Mutating a nanobody against the redox-sensing repressor Rex

The starting design was a 124-residue nanobody that could not be placed on its target, the bacterial transcriptional repressor Rex, with any confidence. All structures and changes in binding here came from computation, not experiment.

Target sequence: MEKSQIQPPQATIRRLSVYLRCLNGLDDDGIPVVSSQELADRLDLNPAQVRKDLAYFGEFGKRGVGYSVGKLRDHIIKILGLERKRMVGIVGAGGRLGKALASYRGFERRNFKVVALFDKDPQVIGQNVGNAGTIRHVSEIPKAVKELSIEILILTVPAEAVHEVFEIAQLSGVKAVLNFAPFKLISTGEVTVHNVDLAIELESLSYHLSLREKPTEMVEPS

Starting nanobody: QVQLVESVGGLVQPGDSLRLSCAASGPDVSKYRFAWFRQVPGKEREFVSHISRGGRTKYADSVEGRFTISRDSAKRTVYLQMNTLAPEDTAAYYCAAVRRPWGYSWNEESYDSWGQGTLVTVSS

Co-folded model of the target and the binder:
């Protein structure tokens, strides 16, 4: 039976990034070994969850000893496909968010390189955005994807433009889209989509604030 | 923000050794990680070595076994011991530093502070 028939949950994959950041810090501090208990405590997680997540990808720990920090860190980097640079394009790069993302140095530290910038607004085409280059027209996306081996498009376009831009992305042959527009896109068989909506996090915080302002509907001991 | 000053490099013969130092000054030097990079004119900067706060080291394949990075917290200095030098090691060598451990690769974008560089020439 092949391992590829058992896919890890998306939540497991997202937690790998959290583990990686923690392990990177431990390695940086010169700590050679960490137990699942210690890792879980630092991350406010259950140690059994940590072991279960990592078990999808092989045997990393020794009973009663823990995990090699350096080896586990390097292995998670490999699992996430971060051993080589991933080429990224930004669509909507003339806007405030697009410019901020084009200049964000944390991407390259994590092996994502912004190699192309796109917009449809003729007033911004040709502008230089830091070290990421000049803004090209969105019609150039299919050619640029092939020429620059772009694997991921980040969309920072308005909601009314996102459908058209996603159509262009699908035709370009790009395999992944990170969508910041306030209109949810659905993954296809050929294009994996992740939607980022920071307002959802704010709405969750607002819910918790509203509980402090009036009696909750949940039962509390009295 | 730390300031970094490399020692004077030099002209050496193939097979020689040379030790570079990098004096770090400013607040919180002990919280920084350090690296050495090198650059041949007309080419991109190349990662050479890294040392963490806890003393763990990383080397580029091209120098592993020949070069050793170290740090002396009391002297606030980072060293690069370069042994068995060859003409392909000729480059400007740069000391680099970063306070945050945030980085999965050892490229130049992972470091925020840089020295002015020092030239090492290996010739016969």

Residues are numbered sequentially along each chain, not by an antibody scheme. Every mutation was in the nanobody, and each step was compared with the reference, meaning the best design up to that point.

Once R33L/R56S was made, the nanobody was predicted to grip Rex more loosely than the starting design. The pair removed positive charge from CDR1 and CDR2, but with no reliable pose before or after, no contact could be blamed.

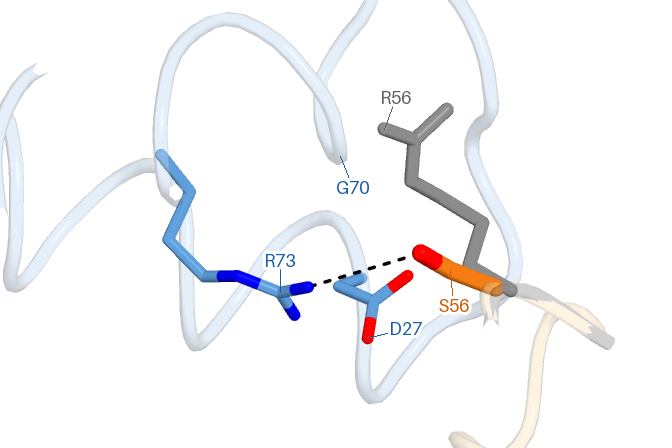
R56S near Rex D27, G70 and R73, with the old binder laid onto the new pose, the old side chain gray, the new one orange and Rex residues blue. Here and below, any dashes link polar atoms that lie close in one sampled model; the text counts only contacts that most of the models share.

The computed effect of G54S/W106D was unfavorable. CDR2 lost a flexible glycine and CDR3 traded a large aromatic for a small acid, while the placement stayed uncertain.

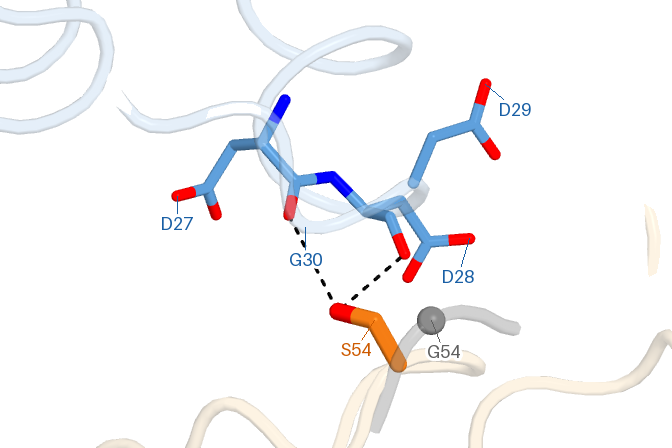
G54S with Rex D27, D28, D29 and G30.

Under R33L alone, predicted binding was worse. Arginine thus seemed preferable to leucine at this CDR1 position, though there was no trustworthy pose to show why.

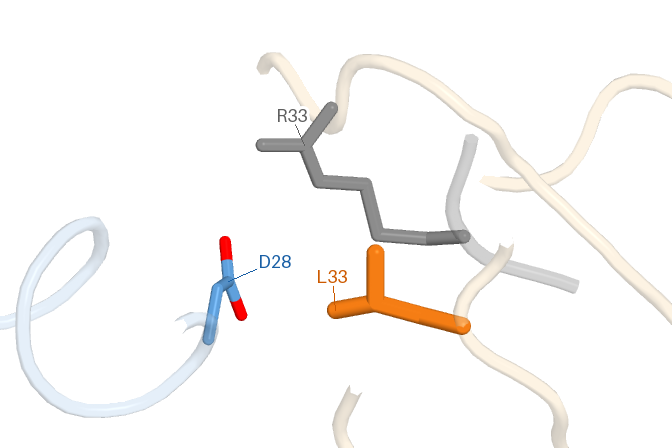
R33L with Rex D28.

With S52R/E109R, the modelled grip loosened. Adding an arginine to CDR2 and reversing a charge in CDR3 made the nanobody more positive without settling it on Rex.

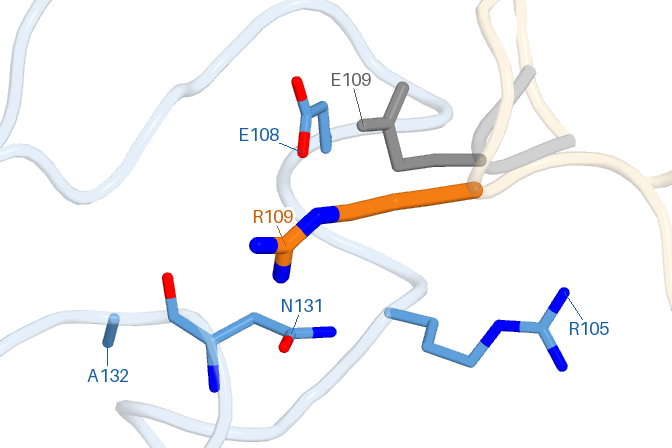
E109R with Rex R105, E108, N131 and A132.

P101Y came out as unfavorable for predicted binding. An aromatic ring replaced a rigid proline in CDR3, and the pose remained too doubtful to interpret.

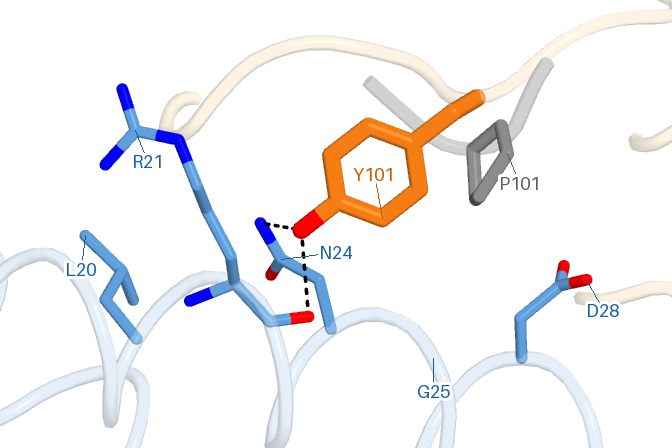
P101Y with Rex L20, R21, N24, G25 and D28.

Under S52Y/D112Q, binding was expected to be worse. This put bulk into CDR2 and neutralized an acid in CDR3, again with no dependable contacts to read.

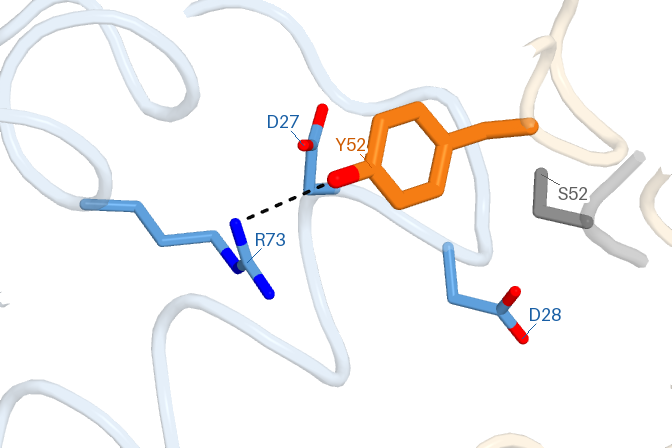
S52Y with Rex D27, D28 and R73.

Once S52N/S105E was made, the nanobody was predicted to hold Rex far more tightly, and a confident pose appeared. In CDR2, N52 hydrogen-bonded to the side chain and backbone of Rex D27 and packed against Rex D28. In CDR3, E105 formed a salt bridge with Rex R73, despite lying near the like-charged Rex D74. A compact amide may suit position 52 better than serine or the larger arginine and tyrosine, but none of these replacements was tested alone, and the credit could not be divided. The pair became the reference.

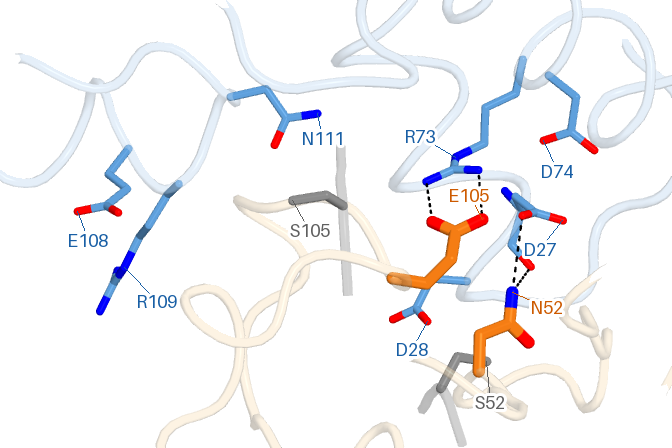
S52N/S105E with Rex D27, D28, R73, D74, E108, R109 and N111.

The predicted effect of G54N/Y104N was strongly unfavorable, and the pose became uncertain again. The nanobody's G54 had made a backbone-to-backbone hydrogen bond with Rex D28, while its Y104 had rested on Rex I77, L82 and R110. Asparagine might crowd the close backbone approach at 54, and it offers little nonpolar surface at 104. Either could have done the damage.

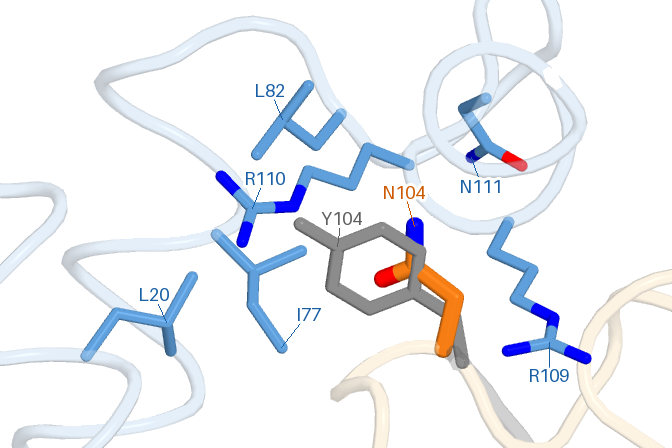
Y104N with Rex L20, I77, L82, R109, R110 and N111.

Under R56Y/W106K, computed binding was much worse, and no reliable pose survived. The nanobody's R56 had formed salt bridges with Rex D27 and D74 and packed against D27 and G70. Its W106 had lain against Rex I77 and E83, hydrogen-bonding to the E83 backbone. Tyrosine cannot supply the charge and lysine cannot supply the broad ring, so both swaps plausibly contributed.

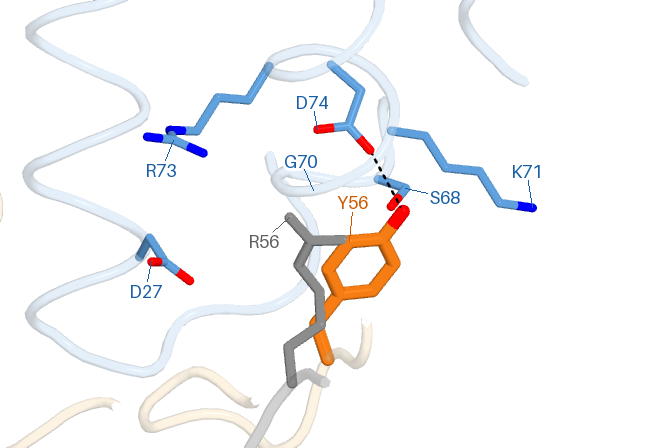
R56Y with Rex D27, S68, G70, K71, R73 and D74.

With R53K/P101Q, the nanobody was expected to grip more loosely. Its R53 had made salt bridges to Rex D28 and D29, along with packing and a backbone hydrogen bond to D28, whereas K53 kept only the bridge to D29. Q101, like the proline, just grazed Rex N24 and D28, and a new bridge from nanobody D112 to Rex R105 did not compensate. The contacts suggest that arginine's broad guanidinium group mattered beyond its charge, although R53K was not isolated.

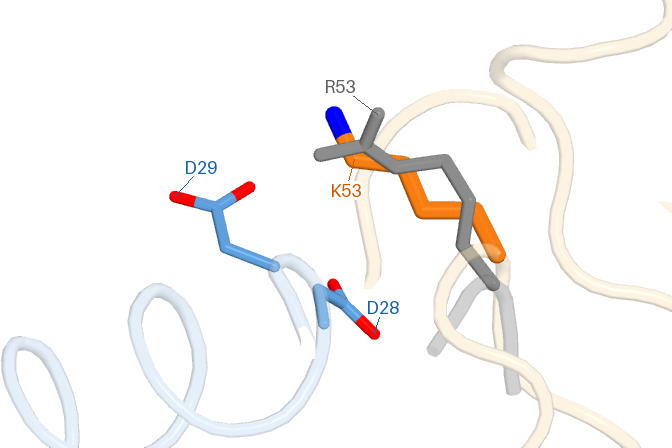
R53K with Rex D28 and D29.

P101D was about neutral for predicted binding and was not kept. The proline had only brushed Rex N24 and D28, so there was little contact to lose. The aspartate sat near the negative charge of Rex D28, apparently at little net cost.

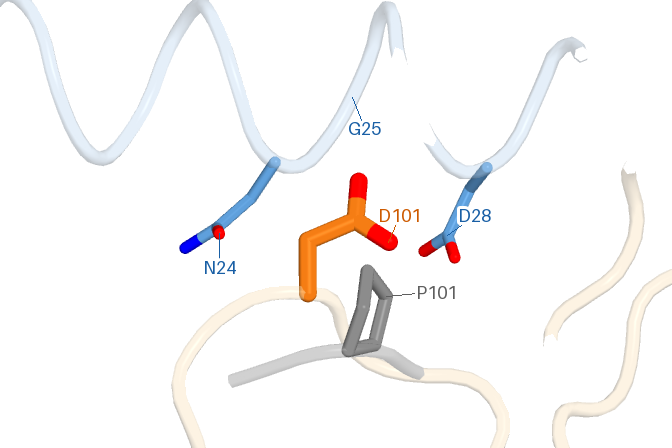
P101D with Rex N24, G25 and D28.

Under R56G, modelled binding was far worse. Glycine made no lasting contact with Rex, giving up the packing and the salt bridges to Rex D27 and D74. Its CDR2 neighbors suffered too: N52 lost a hydrogen bond to Rex D27, and R53 lost its packing and backbone hydrogen bond to Rex D28. The bridge from nanobody D112 to Rex R105 appeared here as well, without rescuing the design. R56 therefore seemed to steady the whole loop, a benefit that outweighed sitting near the positive Rex R73.

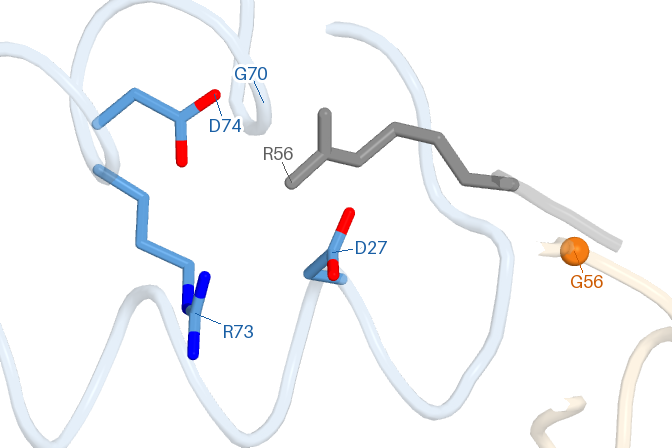
R56G with Rex D27, G70, R73 and D74.

Once G103I was made, the predicted grip tightened. The glycine had scarcely reached Rex R109, while the isoleucine made a backbone hydrogen bond to Rex R73. Since that bond does not use the new side chain, the branched residue may have helped by restricting CDR3 to a more suitable shape. The gain came despite nanobody R100 now lying near the like-charged Rex R109, and G103I joined the reference.

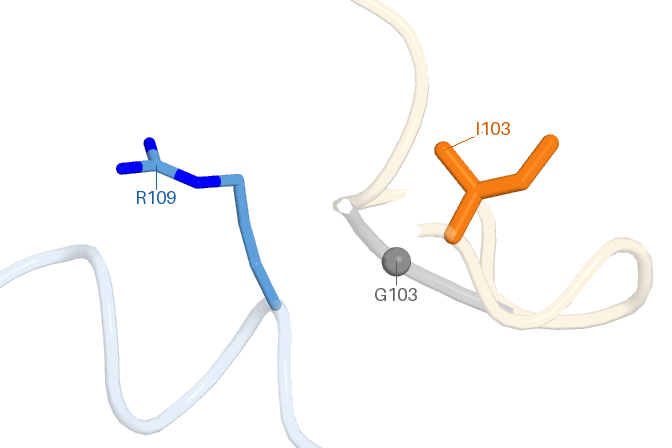
G103I with Rex R109.

The computed effect of R53V/E109D was heavily unfavorable. Nanobody V53 kept the packing and backbone hydrogen bond to Rex D28 but could not form the salt bridges to D28 and D29, and nanobody R33 stopped packing on Rex D28. In CDR3, the shorter D109 traded a salt bridge with Rex R105 for one with Rex K85 and lost its packing on Rex E108, while staying near that residue's negative charge. Losing R53 is a reasonable suspect, given the earlier lysine result, but E109D may share the blame.

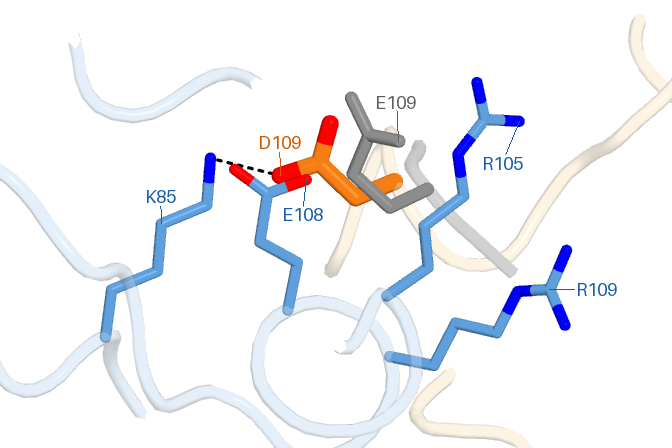
E109D with Rex K85, R105, E108 and R109.

Under P101D/S110I, predicted binding was better. Nanobody D101 now made a backbone hydrogen bond to Rex N24, and I110 packed against Rex R109, which the serine had hardly reached. Arginine's long aliphatic stem can offer a surface for such a nonpolar side chain. Elsewhere in CDR3, W106 and E109 picked up hydrogen bonds with Rex E83 and R109, respectively, and R100 no longer lay near Rex R109. P101D had been neutral alone, which points toward S110I, but that test preceded G103I, so the attribution stays tentative. Both mutations were carried forward.

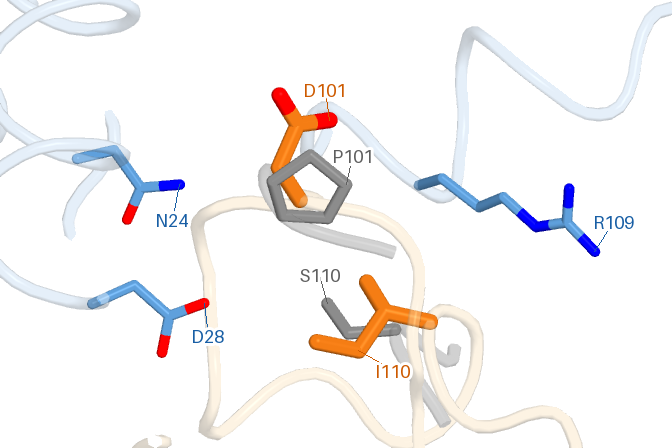
P101D/S110I with Rex N24, D28 and R109.

With Y104A, the nanobody was predicted to hold Rex less tightly. The tyrosine had covered Rex I77, L82, R110 and N111, of which alanine reached only N111. The surrounding loop rearranged: nanobody W102 left Rex R110 and met Rex E108, I103 lost its packing on Rex R21, and R100 returned near Rex R109. The ring probably both filled this partly hydrophobic patch and supported its neighbors, consistent with the earlier loss when asparagine was tried here.

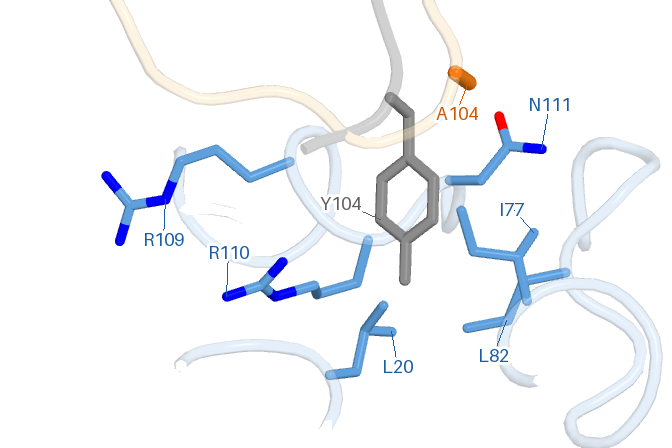
Y104A with Rex L20, I77, L82, R109, R110 and N111.

The best design overall carried S52N/P101D/G103I/S105E/S110I. It had a confident modelled interface and was predicted to bind far better than the start.

Final nanobody: QVQLVESVGGLVQPGDSLRLSCAASGPDVSKYRFAWFRQVPGKEREFVSHINRGGRTKYADSVEGRFTISRDSAKRTVYLQMNTLAPEDTAAYYCAAVRRDWIYEWNEEIYDSWGQGTLVTVSS

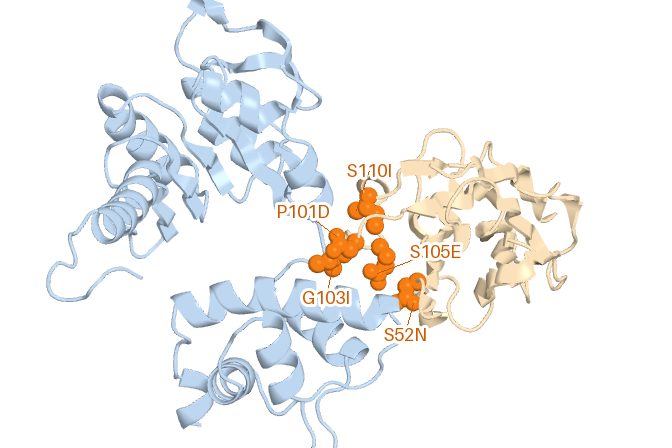
The final complex, with Rex pale blue, the nanobody pale orange and the side chains that differ from the start as orange spheres.

The predictions favor a binder that meets the acidic residues D27, D28, D29 and D74 of this mostly helical Rex site with positive charge and hydrogen bonds. In the nanobody, that means arginines at 53 and 56, a compact amide at 52, glycine at 54 for the backbone contact, and R33 resting on Rex D28. An acid at 105 complements Rex R73.

In CDR3 they favor nonpolar bulk: isoleucine at 103, which in the final model lay against Rex L20, R21, N24 and I77; aromatics at 104 and 106 around Rex I77; and W102 and I110 against Rex R109. Position 101 tolerated aspartate. The clearest things to avoid, each from a single mutation, are stripping R56, shrinking Y104 and replacing R33 with leucine. Changes to R53, G54, W106 and E109 also look risky, though their predicted costs were seen only in pairs.